Antibody Fv variants against an HTH hxlR-type domain-containing protein

Target, an HTH hxlR-type domain-containing protein from Sphingomonadales: MKTYQPSRSPCPIGRAARVLGDRWVLLILREAFFGAERFEDFIEPLGINRAALTSRLAILQEAGLMVREPPEGKRARYMLTERAKALTPMYREMADWGAQHLFGEDEAPTDWATKVS

Starting Fv and first template, numbered sequentially along each chain: VH: EVQLLESGGGLVQPGGSLRLSCAASGFPIKNSELSWVRQAPGKGLEWVSSIFVPINVTYYADSVKGRFTISRDNSKNTLYLQMNSLRAEDTAVYYCARLLSMLMERLFQEDVWGQGTTVTVSS VL: QAVLTQPASLSASPGASASLTCTLRSGINVGNKFIYWYQQKPGSPPQYLLRYGTESDKQQGSGVPSRFSGSKDASANAGILLISGLQSEDEADYYCMIYLSSDVVFGGGTKLTVL

All structures and binding outcomes here are predictions, with no experimental measurements behind them.

Step 1. Is the variant with heavy-chain R106E and light-chain G31L a stronger binder? Result: No, it is predicted to be far weaker. In the template, heavy-chain R106 in CDR-H3 forms a salt bridge with the target's E31 and rests against its W112, despite lying near its positive R30. Light-chain G31 in CDR-L1 only grazes target Q100 and H101. Glutamate may repel the target's E31, and leucine may crowd the glycine site, but the variant cannot be placed reliably and the two effects cannot be separated.

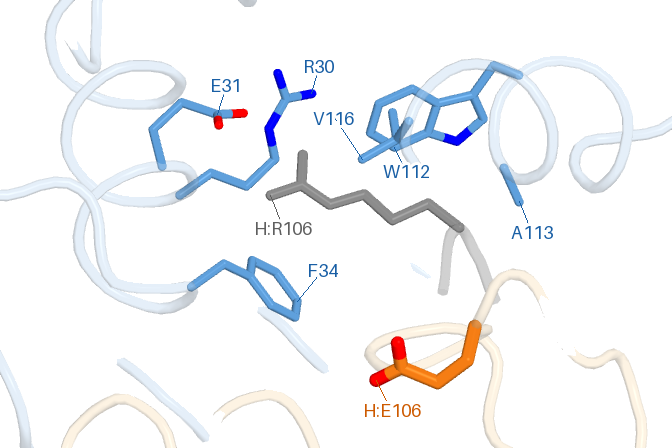
Heavy-chain R106E laid onto the template's pose near target R30, E31 and W112, with the old side chain gray, the new one orange and target residues blue. Each close-up shows one of several predicted models, with close polar atoms joined by dashes; some don't hold up in repeat predictions, and the text doesn't count them.

Step 2. If heavy-chain R106Y goes into the binder, is the complex more or less stable? Result: Less stable, by prediction. This mutation stands alone, so the loss belongs to position 106. No trustworthy pose shows what tyrosine does there. Its ring could in principle lie against the target's W112, but it has no positive charge for the target's E31, which suggests that the salt bridge matters.

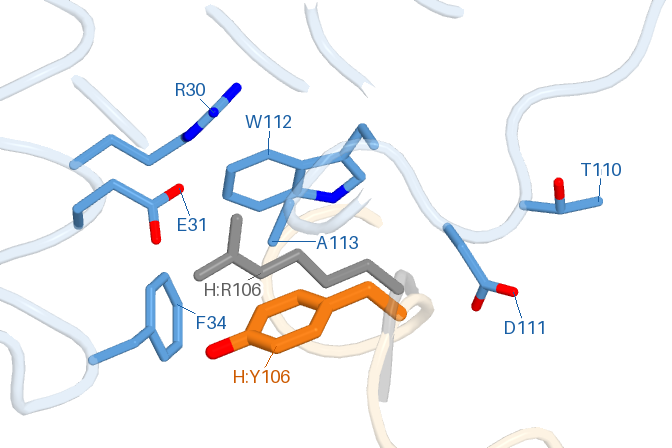
Heavy-chain R106Y with target R30, E31, F34 and W112.

Step 3. Does the variant with heavy-chain I55S and light-chain F34H bind better or worse than the template? Result: Far worse, as computed. Heavy-chain I55 in CDR-H2 nestles against target F33, L80 and K85, with a backbone hydrogen bond to K85. Light-chain F34 in CDR-L1 covers the target's helical D96, A99 and Q100. Both replacements are smaller and more polar, so they probably give up hydrophobic packing, though the new pose is uncertain and neither can be blamed alone.

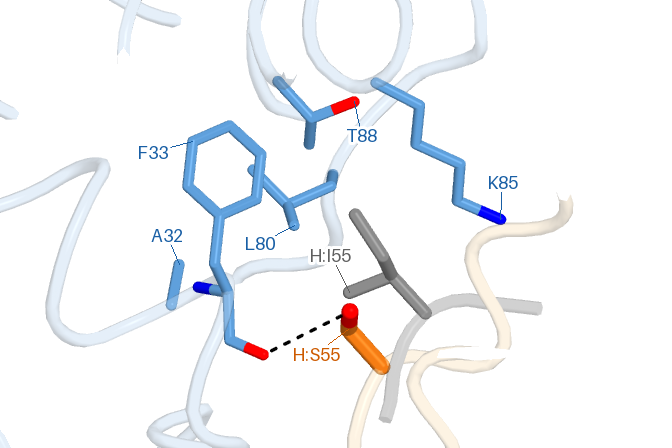
Heavy-chain I55S with target F33, L80 and K85.

Step 4. How does the variant with light-chain G53L and Y99V stack up against the template? Result: Far behind it in predicted binding. Light-chain G53 in CDR-L2 just brushes target Q100, while Y99 in CDR-L3 lies against target R92. Leucine may need room that glycine does not, and valine may be too short to reach the arginine. Without a dependable model of this complex, either or both could be responsible.

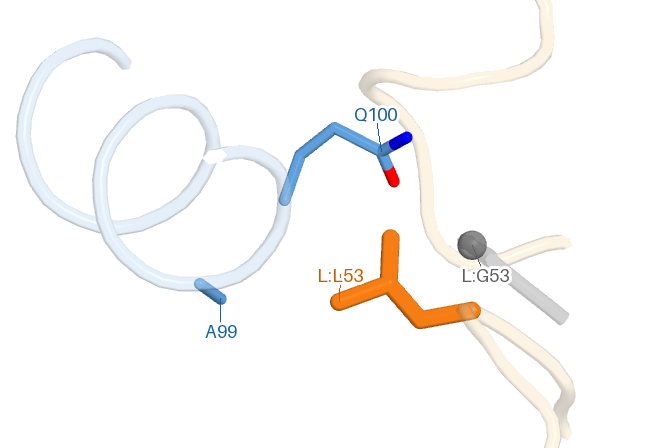
Light-chain G53L with target A99 and Q100.

Step 5. Does heavy-chain Q109S leave binding unchanged? Result: Yes, predicted binding is essentially unchanged. Neither glutamine nor serine keeps a lasting contact with the target from this CDR-H3 position, so the exchange appears to have little to act on. The starting design remains the template.

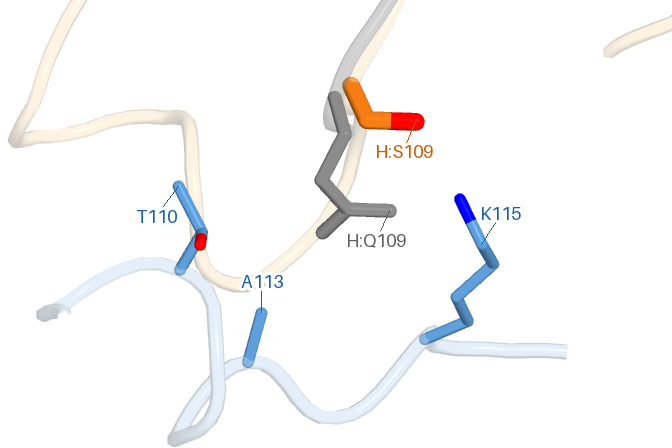
Heavy-chain Q109S with target T110, A113 and K115.

Step 6. Is the heavy-chain M104Y variant a stronger binder? Result: No, it is expected to bind about as well. Methionine in CDR-H3 touches target F34, and tyrosine keeps that contact while reaching target R92. Elsewhere, light-chain K72 gains a hydrogen bond to target Q100 as light-chain N32 loses one, and heavy-chain M102 leaves target A95 and A99. Gains and losses seem to cancel, and the mutation is not kept.

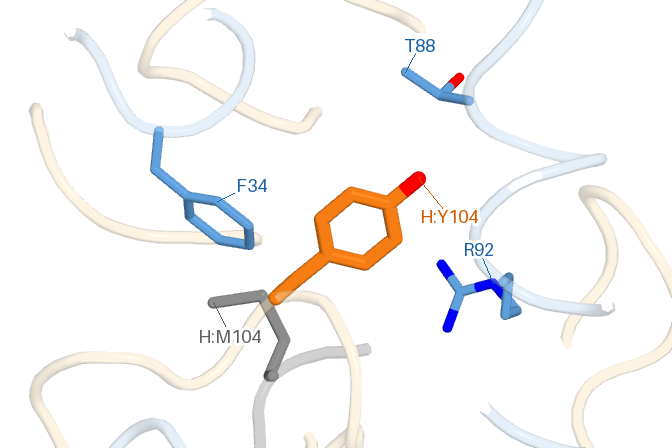
Heavy-chain M104Y with target F34, T88 and R92.

Step 7. With heavy-chain R106W and light-chain G53N in the binder, is the complex more or less stable? Result: It is modelled as less stable. Like glutamate and tyrosine, tryptophan cannot reproduce arginine's salt bridge to target E31. Asparagine meanwhile adds a side chain where glycine skims target Q100. The lost charge fits every replacement tried at heavy-chain 106, but the pose is unresolved and the light-chain mutation may contribute.

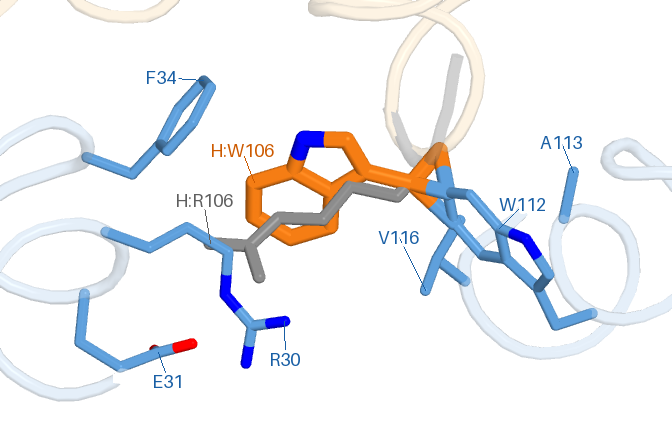
Heavy-chain R106W with target R30, E31, F34 and W112.

Step 8. Does the variant with heavy-chain Q109K and light-chain D57T bind better or worse than the template? Result: Better, according to the prediction. Lysine lightly touches target T110, where glutamine has no stable partner. In CDR-L2, threonine keeps aspartate's contacts with target A99 and P109 and adds F103. Heavy-chain R106 also reaches target T114, while light-chain N32 loses its backbone hydrogen bond to target Q100. Removing a charge beside nonpolar residues may help, as may a more positive binder facing the target's acidic loop around E105, E107 and D111. Neither mutation is isolated, and both enter the template.

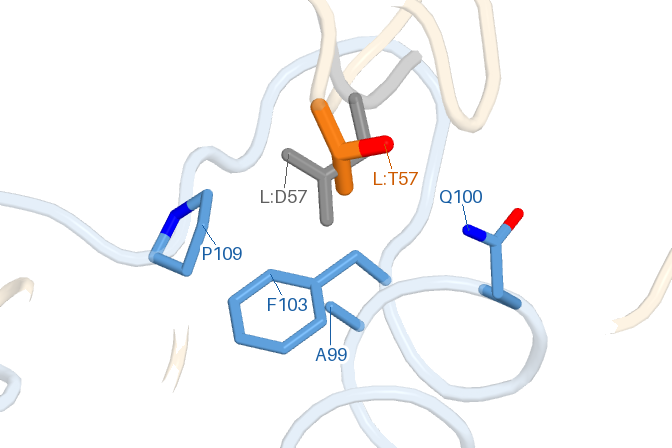
Light-chain D57T with target A99, F103 and P109.

Step 9. How does the heavy-chain L34I variant compare with the new template? Result: Roughly level in computed binding. Neither isomer engages the target steadily from this CDR-H1 position. Heavy-chain R106 slips off target T114, and light-chain T57 off target F103, which suggests that these contacts matter little. The template keeps leucine.

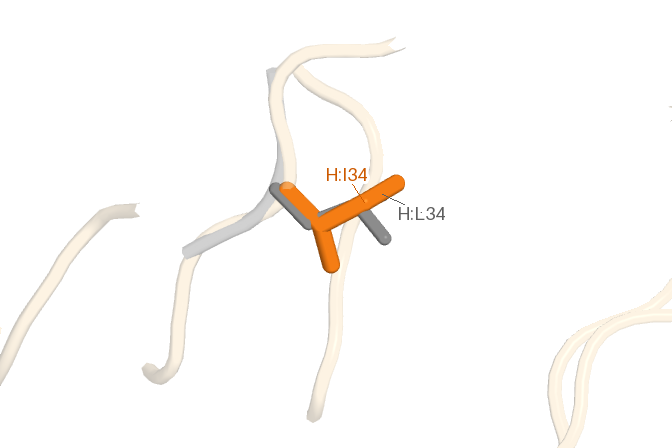
Heavy-chain L34I, with no target residue near enough to draw.

Step 10. Does heavy-chain L103Y leave binding unchanged? Result: Yes, the prediction is about the same. Leucine in CDR-H3 sits among target F34, Y91 and R92, and tyrosine holds these while adding T88. Light-chain S102 gains a hydrogen bond to target R92, but light-chain Y99 loses its packing there, and light-chain S56 loses its bond to the backbone of target G104. The site seems to accept a ring without rewarding it, so leucine stays.

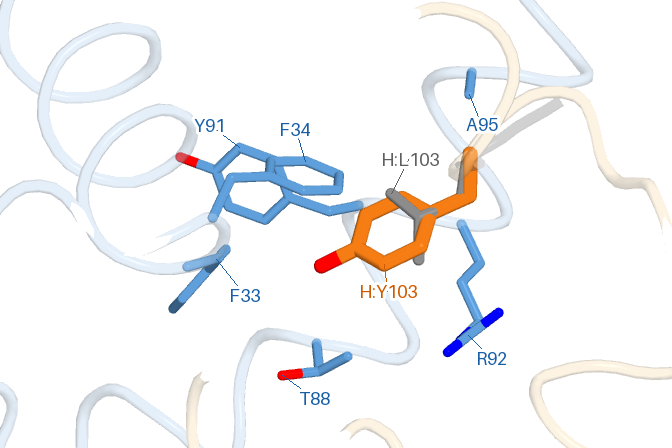
Heavy-chain L103Y with target F34, T88, Y91 and R92.

Step 11. Is the light-chain S56G variant a stronger binder? Result: No, its modelled binding is about equal. Serine in CDR-L2 hydrogen-bonds to the backbone of target G104 and leans on E105, whereas glycine only skims that loop. Heavy-chain R106 also loses target T114. A hydrogen bond to a loop may be worth little when water can replace it. The template is unchanged.

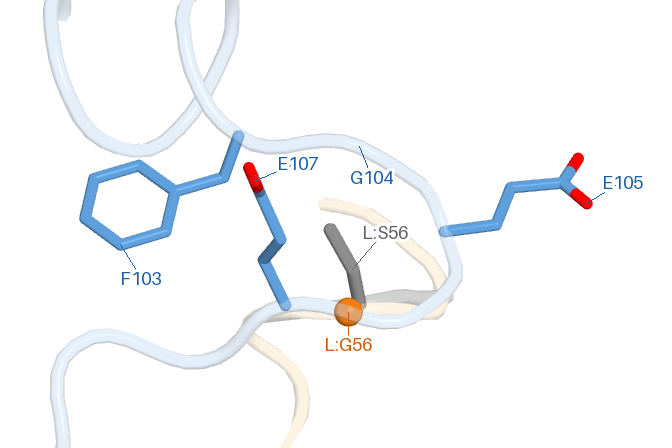
Light-chain S56G with target G104, E105 and E107.

Step 12. If heavy-chain M102G and light-chain S101G go in together, is the complex more or less stable? Result: About equally stable, as predicted. Methionine in CDR-H3 spans target A95, D96, A99 and P109, and glycine holds none of them. In CDR-L3, glycine keeps serine's backbone hydrogen bond to target E93, which needs no side chain. Light-chain K33 and F34 also lose target Q100, and heavy-chain R106 loses target T114. The contacts do not explain why all this costs so little. Neither mutation is kept.

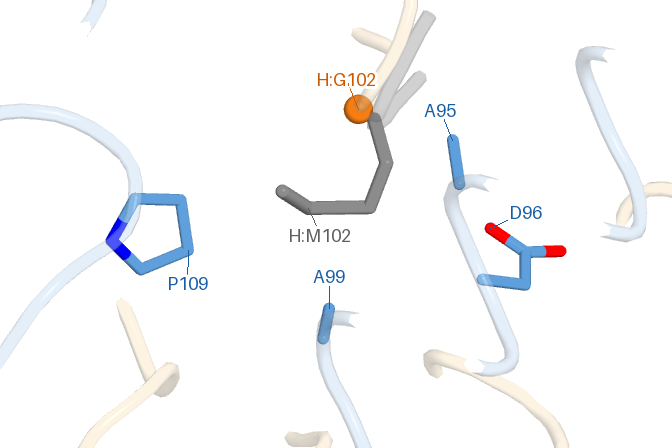
Heavy-chain M102G with target A95, D96, A99 and P109.

Step 13. Does the light-chain T57S variant bind better or worse than the template? Result: It is predicted to bind better. Threonine meets target A99, F103 and P109, while serine retains only P109. Heavy-chain R106 loses target T114, and light-chain N32 loses a hydrogen bond to target H101. The contacts therefore do not account for the gain, though dropping threonine's methyl group may let the loop settle more comfortably. Serine enters the template.

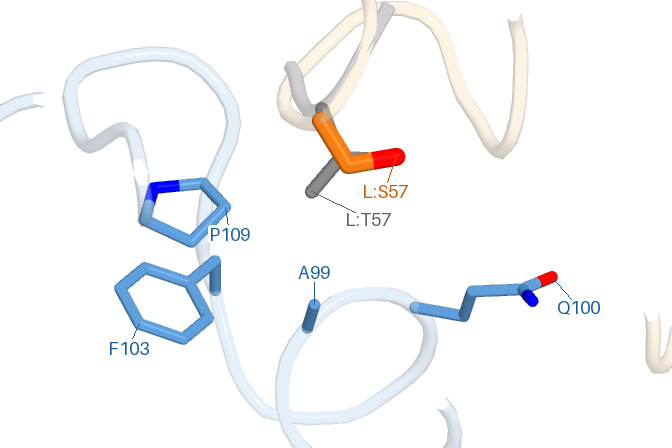
Light-chain T57S with target A99, F103 and P109.

Step 14. How does the light-chain Y99W variant stack up against this template? Result: Roughly level in expected binding. Tryptophan lies against target R92 as tyrosine does, and light-chain S101 gains a backbone hydrogen bond to that arginine. Either aromatic face appears to suit arginine's flat, charged end, and tyrosine stays.

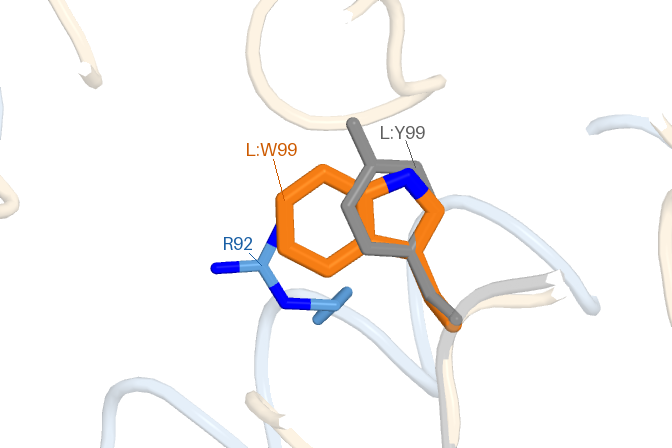
Light-chain Y99W with target R92.

Step 15. Does heavy-chain P54M leave binding unchanged? Result: No, predicted binding goes up. Proline and methionine both contact target F34 from CDR-H2, but their surroundings differ. Heavy-chain F52 trades target F34 for T88, heavy-chain S101 gains a hydrogen bond to target R92, and heavy-chain R106 reaches target A113, while heavy-chain M104 leaves target F34. Replacing rigid proline with a flexible hydrophobic residue may let the heavy-chain loops seat better. The mutation is kept.

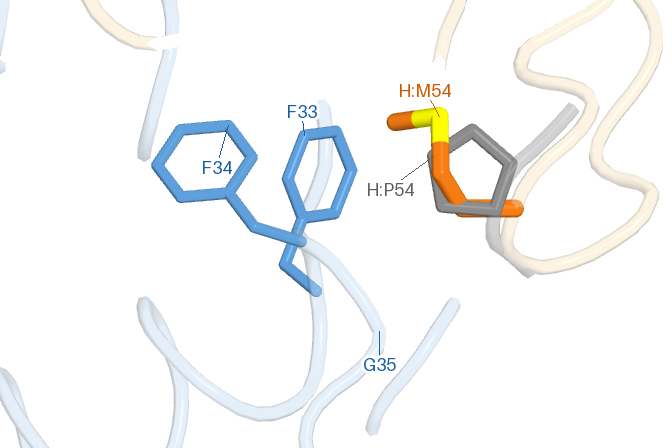
Heavy-chain P54M with target F33, F34 and G35.

The best design overall carries heavy-chain P54M and Q109K and light-chain D57S. It is predicted to bind far better than the start, and its interface is modelled with moderate confidence.

Final Fv: VH: EVQLLESGGGLVQPGGSLRLSCAASGFPIKNSELSWVRQAPGKGLEWVSSIFVMINVTYYADSVKGRFTISRDNSKNTLYLQMNSLRAEDTAVYYCARLLSMLMERLFKEDVWGQGTTVTVSS VL: QAVLTQPASLSASPGASASLTCTLRSGINVGNKFIYWYQQKPGSPPQYLLRYGTESSKQQGSGVPSRFSGSKDASANAGILLISGLQSEDEADYYCMIYLSSDVVFGGGTKLTVL

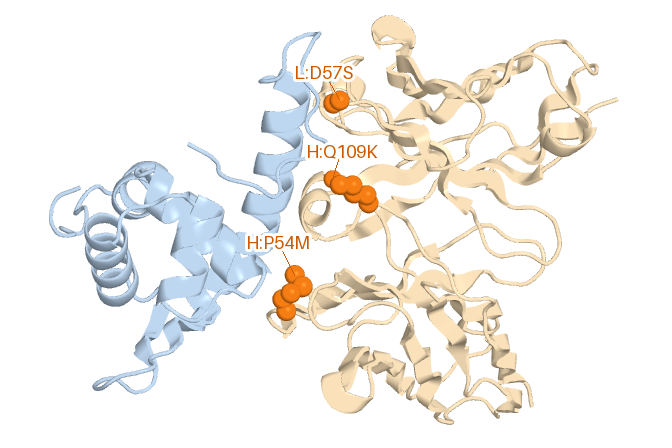
The final complex, with the target pale blue, the binder pale orange and side chains that differ from the start as orange spheres.

What does this target want from a binder? The predictions favor arginine at heavy-chain 106, paired with target E31 and resting on W112. They favor a hydrophobic cover over target F33 and F34, supplied by heavy-chain F52, M54, I55, L103, M104 and L107, with methionine preferred to proline at 54. In the final model, target R92 is held by a salt bridge from heavy-chain E33, a hydrogen bond from heavy-chain S101 and a ring at light-chain 99, where tyrosine and tryptophan serve alike. Along the same helix, light-chain K33 pairs with target E93, and light-chain F34 covers target D96, A99 and Q100.

Beside target P109, the predictions favor a small, uncharged serine at light-chain 57. Heavy-chain K109 hydrogen-bonds to the backbone of target T110, although its separate benefit is untested. Heavy-chain 34, 102, 103 and 104 and light-chain 56 and 101 tolerate the replacements tried. The predictions argue most directly against losing heavy-chain R106. On the evidence of paired mutations only, they also discourage smaller polar residues at heavy-chain 55 and light-chain 34, added bulk at light-chain G31 and G53, and loss of the ring at light-chain 99.